# Mutating a minibinder against ribonuclease P protein subunit p30

The target is ribonuclease P protein subunit p30 from Blattoidea.

Target sequence: MISVRGFCDLNVFSNGENKTSLKSTCQALLDLGYRTVAINSIFNGSVFDTKKKKKKGEMQEKGDVVPPPANQDIIKEFKGKLDIYERLTVSFSTQLQAHKLSQSVNAKMYSILAVIPTTQVAFQYACSVMDVDLITFDPDDIGLVKCSRKMYNLAVDRGLSFEIMYMPAIRDSTARKNIIQLAHFYHAFGKSKHIVISSGAANPFHVRGPYDVINLGLLFGLSEEQSKCSITTACRFLLIKAAGRRLGKTIVIANKDVNIDKEPGKDNVIENDEVDQDFEEPVQKKLRQDCPESSIAPNIDT

Starting minibinder: GKKKSKVSLHFFPYFDYKPYKKEIKKLLNELIEAIEEFPEPIEEIISLGIDKKMSDEEYAKLFIKKLEKEIEKVRKLNQ

A model of the two together, with the target as the first chain:
């Protein structure tokens, strides 16, 4: 069941095994007025290549090298207070690595699947083909990939989102320059459509209040409405699209004048469909390559 | 005429909807119209999971039926 409420931060890093820092960061976000959080686990897609080189001797390796989600204890601890989702972010450079990711059962267990394309080929593949939810970049690697209007619009038409992570921009002048450059590319080539802003927090001192983040979005070239949406409705859209991918559900959302900041939870829940029980998985799993009604309302009166 | 409110519609299919695109597009436009006519803020969320043994044709029929039901629901609320 998906519940999306209020202000969102969809990128709080899970830094190894230190659950105390992660819990403290989630508490700080709750105290600042956030109601939705995603814990982000990083996976380097080059690991798929290492497994490929092991050809004999050892018979069966341990199957799926992608780790499963591991933060259910934290999610339970905050139940009723903060809606916590698990996010996997996979860096990748080749189509082979992307293909291996598509075969991972563990990757499908995360609520959000994000990718960091580290080559131009990988970026184009993510925008055009991959069944993922979010494209993002490491601040140190911004500039390795040339964004184009065609690729950005293709990703948007397929329901993908793009991320701007603010905390590195606050703490490091080089990262700040790179993140502002990325935001400029999103504005110039995509009119800042489908942008989510997130903290990239590793500890409670990295997070900022929602209205401070909205003001930061203006510095990233977003309009006031886009900036507010970047931590509210854009995040809700991302989570709902991701639920459809993860659960194998067709989803339509239609609204006017809805302020999802106003009421917790109830109207935003996507329920499991009871029809799915007791049957063999159909071969109908498809990449969502055409989404004729993208995140933008149909503007054609025909 | 000038419209005051903009309807936002997002469609995330989990099946090959292209053989049914014309009928689905017609119904999505009808849903937009019903929501436009509703006098207050409104949100409709429609989801349909897939049965493991269900063909694309069977799934499309259920989805279309669900769209029709939701359109009628919105229109009845407006009465």
């Amino acid at each position: 069941m998906i519940s999306v409420r209020g202000f969102c931060d969809l990128n709080v890093f899970s830094n190894g095994e230190n659950k105390t820092s992660l819990k403290s960061t989630c508490q700080a976000l709750l105290d600042l007025g956030y109601r939705t959080v995603a814990i982000n686990s990083i996976f380097n897609g080059s690991v798929f290549d290492t497994k490929k080189k092991k050809k004999k001797g050892e018979m069966q390796e341990k199957g799926d090298v992608v780790p499963p989600p591991a933060n259910q204890d934290i999610i339970k601890e905050f139940k009723g207070k903060l809606d916590i989702y698990e996010r996997l972010t996979v860096s990748f450079s080749t189509q082979l690595q992307a293909h291996k990711l598509s075969q991972s059962v563990n990757a499908k267990m995360y609520s959000i699947l994000a990718v960091i394309p580290t080559t131009q080929v990988a970026f184009q593949y993510a925008c055009s083909v991959m069944d993922v939810d979010l494209i993002t970049f490491d601040p140190d690697d911004i500039g390795l990939v040339k964004c184009s209007r065609k690729m950005y619009n293709l990703a948007v038409d397929r329901g993908l989102s793009f991320e701007i992570m603010y905390m590195p921009a606050i703490r490091d002048s080089t990262a700040r320059k790179n993140i502002i450059q990325l935001a400029h590319f999103y504005h110039a080539f995509g009119k800042s459509k489908h942008i989510v802003i997130s903290s990239g927090a590793a500890n409670p001192f990295h997070v900022r209040g929602p209205y401070d983040v909205i003001n930061l979005g203006l510095l990233f070239g977003l309009s006031e409405e886009q900036s507010k949406c970047s931590i509210t409705t854009a995040c809700r859209f991302l989570l709902i699209k991701a639920a459809g991918r993860r659960l194998g559900k067709t989803i339509v959302i239609a609204n006017k004048d809805v302020n999802i900041d106003k009421e917790p939870g109830k109207d935003n829940v996507i329920e499991n469909d009871e029809v799915d029980q007791d049957f063999e998985e159909p071969v109908q799993k498809k990449l969502r390559q055409d989404c004729p009604e993208s995140s933008i309302a149909p503007n054609i009166d025909t | 005429g000038k419209k005051k409110s903009k309807v936002s519609l997002h469609f995330f299919p989990y099946f090959d909807y292209k053989p049914y695109k014309k009928e689905i597009k017609k119904l999505l436009n009808e849903l937009i119209e019903a929501i436009e006519e509703f006098p207050e803020p409104i949100e409709e969320i429609i989801s349909l999971g897939i049965d493991k043994k269900m063909s694309d044709e069977e799934y499309a029929k259920l989805f279309i039926k669900k769209l029709e039901k939701e359109i009628e629901k919105v229109r009845k609320l407006n009465q």

Every structure and binding outcome described here is a computational prediction, not a measurement.

## 1. D16E

Asp16 lies in a binder loop and makes no lasting contact with the target. The D16E variant is predicted to bind less strongly than the starting design, which remains the running best. The variant cannot be placed reliably on the target, and the contacts do not explain why a longer acidic side chain should matter.

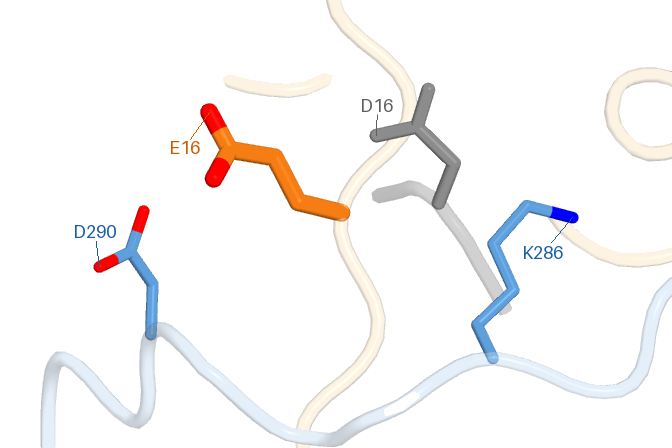
D16E on the earlier pose near target Lys286 and Asp290, with the old side chain gray, the new one orange and target residues blue. Throughout, dashed lines are the polar contacts of just the one model drawn; the text goes by what most predictions agree on, which may be fewer bonds.

## 2. I42V+G49E+F63M

In the binder's second strand, Ile42 rests against target Lys256 and shares a backbone hydrogen bond with it, while Gly49 grazes target Gly248 and Lys249. Phe63, in the second helix, lies against target Thr250 and Val252. Within the binder, these changes are predicted to decrease affinity sharply. No dependable pose emerges. Losing the aromatic ring or crowding the glycine site could be responsible, but the effects cannot be separated.

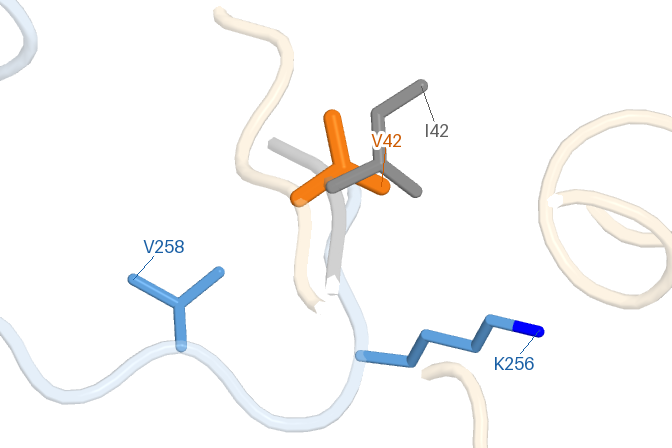
I42V on the earlier pose, with target Lys256 and Val258.

## 3. D56S

Asp56, in the binder's second helix, has no persistent target contact. The predicted consequence of D56S is weakened binding. The variant's placement is uncertain, and no lost contact accounts for the result.

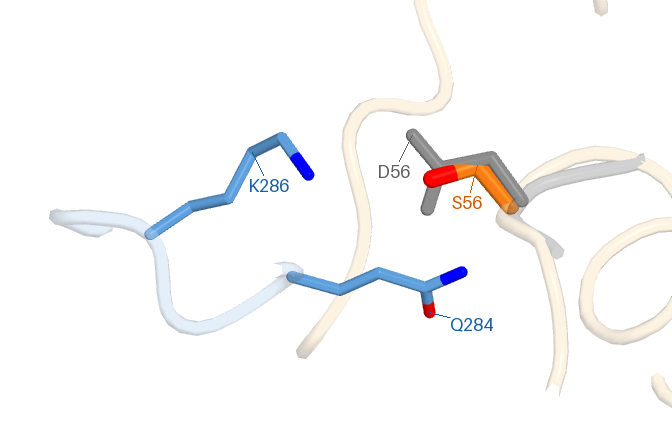
D56S on the earlier pose, with target Gln284 and Lys286.

## 4. H10I

Consider H10I. His10, in the binder's first strand, leans on target Phe237 and hydrogen-bonds through its backbone to target Ile253. Relative to the running best, predicted affinity is lowered, and the pose becomes unreliable. Isoleucine generally suits strands, but this site may prefer a polar side chain or one that does not branch next to the backbone.

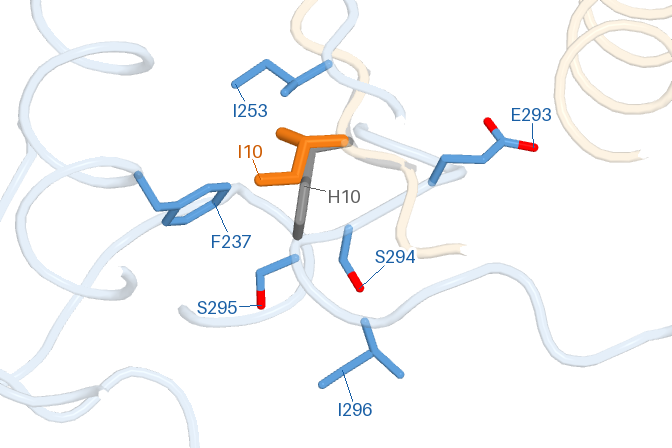
H10I on the earlier pose, with target residues including Phe237 and Ile253.

## 5. K52L

Lys52 sits in a binder loop without a steady target partner. The K52L variant is expected to bind much less strongly and has no well-defined pose. Trading a charge for a hydrophobic group may disturb the loop, though the contacts offer no explanation.

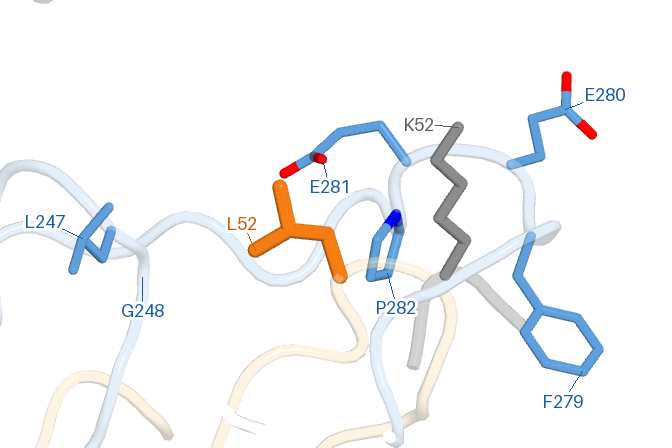
K52L on the earlier pose, with target residues including Leu247, Gly248 and Glu281.

## 6. S8T+I50R

Ser8, in the binder's first strand, makes a backbone hydrogen bond to target Asn255. Ile50, in the loop after the second strand, only brushes target Gly248. Within the binder, these changes increase predicted affinity, and the variant becomes the running best.

Thr8 keeps the bond to Asn255, and Arg50 gains a backbone hydrogen bond to Gly248. The pose shifts, and binder Leu9 loses contact with target Ala254. Threonine's preference for strands and the extended backbone pairing could both help, but neither mutation is tested alone.

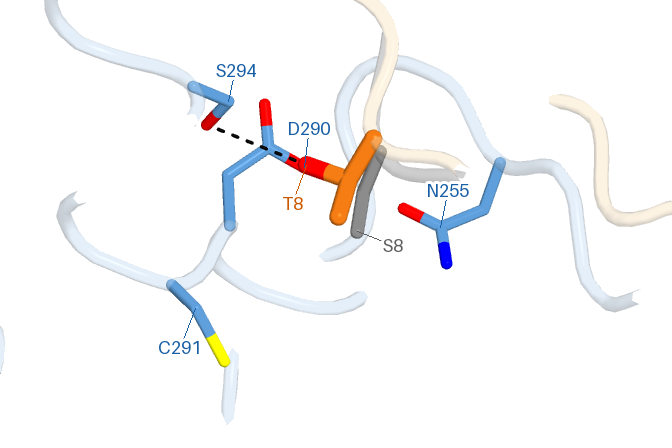
S8T, with the old binder overlaid on the new pose, near target Asn255, Asp290, Cys291 and Ser294.

## 7. K6L+L28Y+E43M

Binder loop residue Lys6 lightly touches target Asn255, Lys256 and Asp257. Leu28, in the first helix, meets target Val252. Glu43, in the second strand, forms a salt bridge with target Arg236 and lies against target Ile253 and Asn255. The predicted consequence of these mutations is greatly weakened binding, with no trustworthy pose. Methionine cannot make the salt bridge and tyrosine may crowd Val252, but any of the three could be responsible.

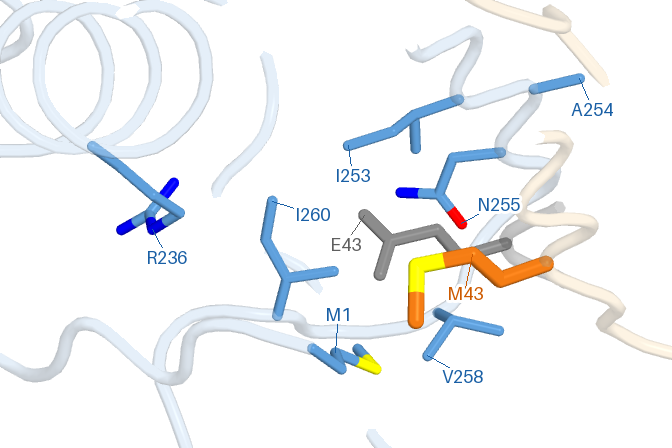
E43M, with target residues including Arg236, Ile253 and Asn255.

## 8. I42A+I45P

Consider I42A+I45P, both in the binder's second strand. Ile42 pairs with the backbone of target Lys256, and Ile45 rests on target Ile253. Relative to the running best, predicted affinity is lowered.

In the shifted pose, Ala42 loses its backbone bond and merely grazes target Ala254, while Pro45 meets target Ile240. Binder Lys6, Leu9 and His10 gain contacts, but Leu31, Glu36 and Glu43 lose some. Proline lacks an amide hydrogen and may distort the strand, although alanine could also contribute.

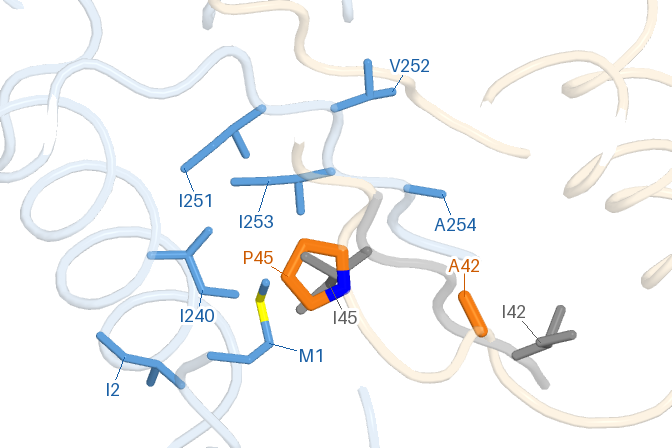
I45P and I42A, with the old binder overlaid on the new pose, near target Ile240, Ile253 and Ala254.

## 9. K6R

Binder Lys6 makes only glancing contact with target Asn255, Lys256 and Asp257. The K6R variant is predicted to bind much less strongly, and its position on the target is unresolved. Such light contacts do not explain the loss, but keeping the positive charge appears insufficient.

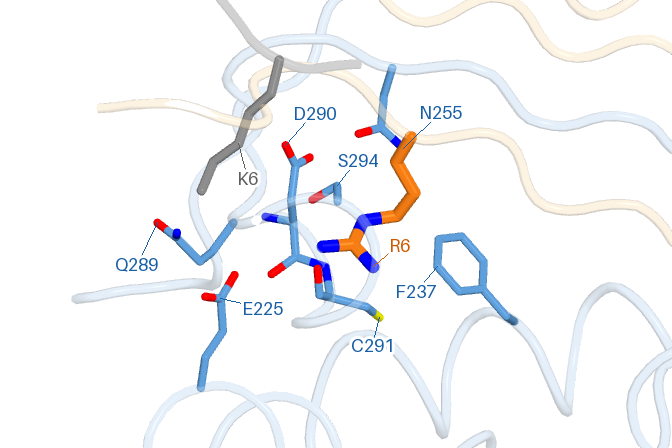
K6R on the earlier pose, with target residues including Asn255, Gln289 and Asp290.

## 10. L31Q+G49A

Leu31, in the binder's first helix, contacts target Ala254, while binder Gly49 skims target Gly248 and Lys249. Within the binder, these changes markedly decrease predicted affinity and leave no reliable pose. Glutamine puts a polar group at a hydrophobic contact, and position 49 may need glycine's small size or flexibility. Either could explain the result.

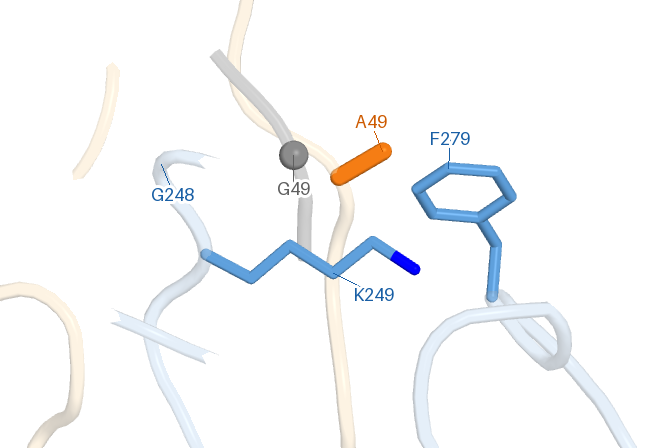
G49A on the earlier pose, with target Gly248, Lys249 and Phe279.

## 11. H10Q

Binder His10 still touches target Phe237 and pairs with the backbone of target Ile253. The predicted consequence of H10Q is strengthened binding, so this mutation joins S8T+I50R in the running best.

Gln10 keeps the backbone bond but gives up Phe237. As the pose shifts, binder Phe12 reaches target Ile240 and Leu9 regains target Ala254, while Glu43 leaves target Ile253. A flexible polar side chain may let neighboring hydrophobic residues settle better, which would also fit the poorer result with isoleucine.

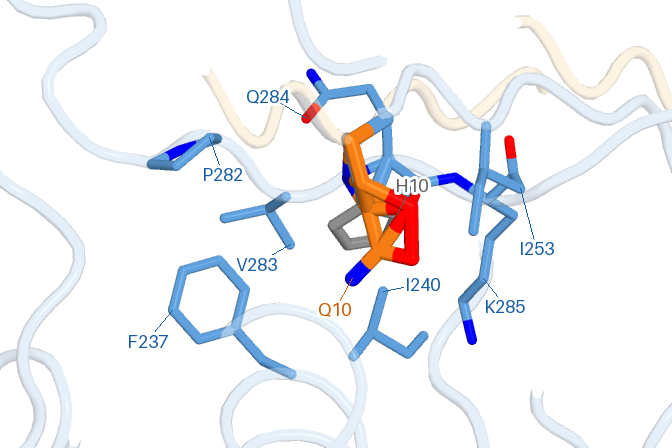
H10Q, with the old binder overlaid on the new pose, near target Phe237, Ile240 and Ile253.

## 12. I32V+I35V+S47E

Consider I32V+I35V+S47E. In the binder's first helix, Ile32 has no stable target contact, and Ile35 meets target Ala254 and Lys256. Ser47, in the second strand, brushes target Lys249, Thr250 and Ile251. Relative to the running best, predicted affinity is raised, and all three mutations are carried forward.

Glu47 forms a salt bridge with Lys249 and also touches target Met1. Val35 retains only Lys256, and Val32 still has no steady partner. The pose moves, separating binder Leu9 from target Val252, while binder Glu43 gains contacts with target Ile253 and Val258 and a hydrogen bond to Asn255. The new charge pair is a plausible cause, though the valines may contribute.

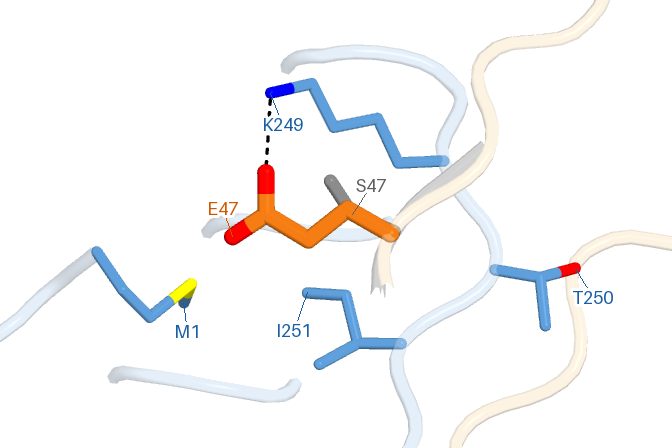
S47E, with the old binder overlaid on the new pose, near target Met1, Lys249, Thr250 and Ile251.

## 13. E36W+E47K

Glu36, in the binder's first helix, hydrogen-bonds through its backbone to target Lys256. Binder Glu47 holds the salt bridge to target Lys249 and touches Met1. The E36W+E47K variant is expected to bind less strongly.

Trp36 keeps the backbone bond and adds contact with target Leu287, and binder Ile46 meets target Val252 in the shifted pose. Lys47, however, loses both partners and just skims target Thr250. Repulsion from Lys249 is a likely reason, although the tryptophan's effect is not isolated.

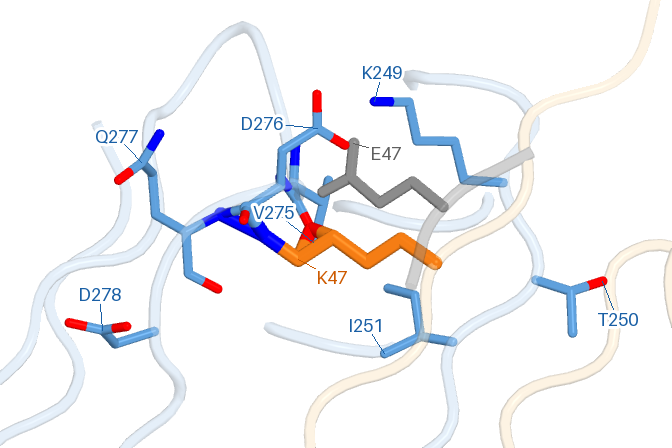
E47K, with target residues including Lys249, Thr250 and Ile251.

## 14. K18R+F63Y

Binder loop residue Lys18 has no lasting target contact, whereas binder Phe63 lies against target Thr250 and Val252. Within the binder, these changes are expected to decrease affinity substantially.

The pose shifts, Arg18 finds no steady partner, and Tyr63 keeps Thr250 but loses Val252. The added hydroxyl may suit this hydrophobic site poorly, but an indirect effect of Arg18 remains possible.

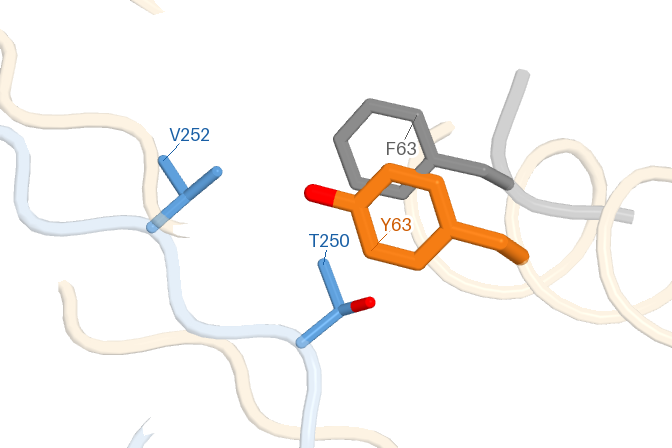
F63Y, with target Thr250 and Val252.

## 15. I24L+F38G

Ile24, in the binder's first helix, makes no consistent target contact. Phe38, in the following loop, hydrogen-bonds through its backbone to target Lys256. The predicted consequence of I24L+F38G is roughly preserved binding, so the running best stays unchanged.

Gly38 keeps the bond, which suggests that the ring is dispensable, and Leu24 has no regular partner. A shift brings binder Ile42 against target Val258 and Glu47 against target Ile251, while binder Pro41 leaves Asp257 and Glu43 leaves Val258.

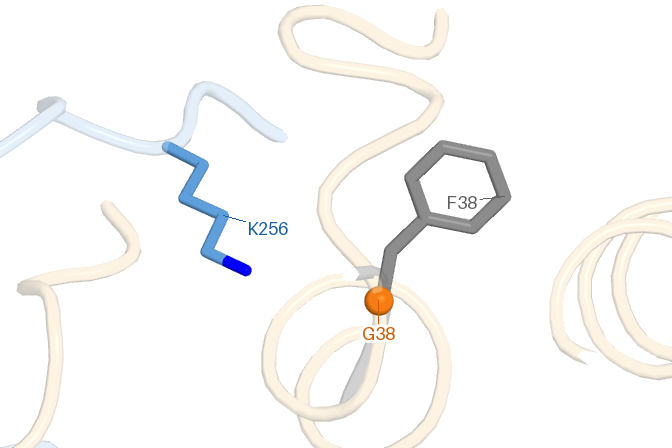
F38G, with the old binder overlaid on the new pose, near target Lys256.

## 16. I42Y

Consider I42Y, where binder Ile42 shares a backbone hydrogen bond with target Lys256. Relative to the running best, predicted affinity is neither appreciably raised nor lowered, and the mutation is not kept.

Tyr42 preserves the bond, although the pose shifts and binder Pro41 and Glu43 lose target Asp257 and Val258, respectively. This position seems to contribute mainly through its backbone.

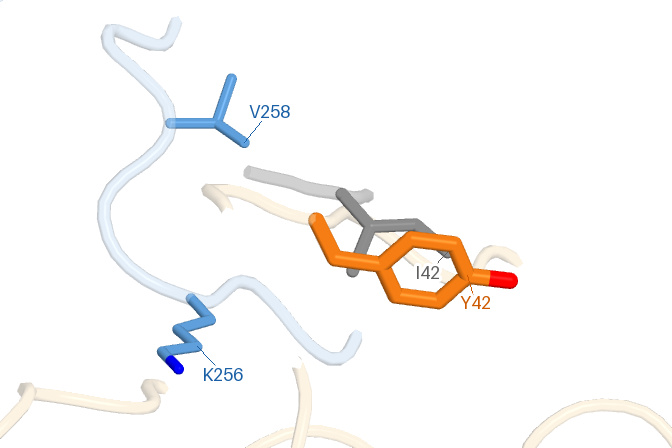
I42Y, with target Lys256 and Val258.

## The resulting design

The best design overall is variant 12, carrying S8T+H10Q+I32V+I35V+S47E+I50R. It is predicted to bind much more strongly than the starting design, with a confidently modelled interface.

Final minibinder: GKKKSKVTLQFFPYFDYKPYKKEIKKLLNELVEAVEEFPEPIEEIIELGRDKKMSDEEYAKLFIKKLEKEIEKVRKLNQ

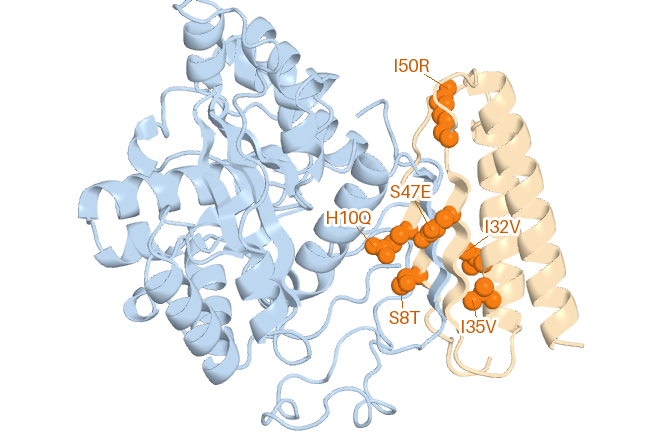
The whole final complex, with the target pale blue, the binder pale orange and side chains that differ from the start as orange spheres.

## What this target wants from a binder

The predictions favor a binder that pairs a strand with each side of the target strand running from Lys249 to Lys256. Binder positions 8, 10 and 12 make backbone bonds on one side, and 42, 44, 46 and 48 on the other, with Arg50 extending the pairing to target Gly248.

Hydrophobic side chains surround this pairing. Binder Phe12 covers target Phe237, Ile240, Lys241 and Ile251. Binder Phe11, Leu28 and Phe63 meet target Val252, Leu9 and Leu31 meet Ala254, and Ile45 meets Ile253. Among polar groups, the predictions favor glutamine at binder position 10 and an acid at 47, facing target Lys249. They also retain hydrogen bonds from binder Glu43 to target Asn255 and from Tyr59 to Thr250. Position 42 tolerates tyrosine, and 38 appears not to need its ring.

The predictions disfavor H10I, K6R, D16E, K52L and D56S, so even residues with little target contact are not free to change. Less certainly, because these mutations come in groups, they argue against proline in the second strand, lysine at 47, and replacing Leu28, Leu31, Glu43, Gly49 or Phe63.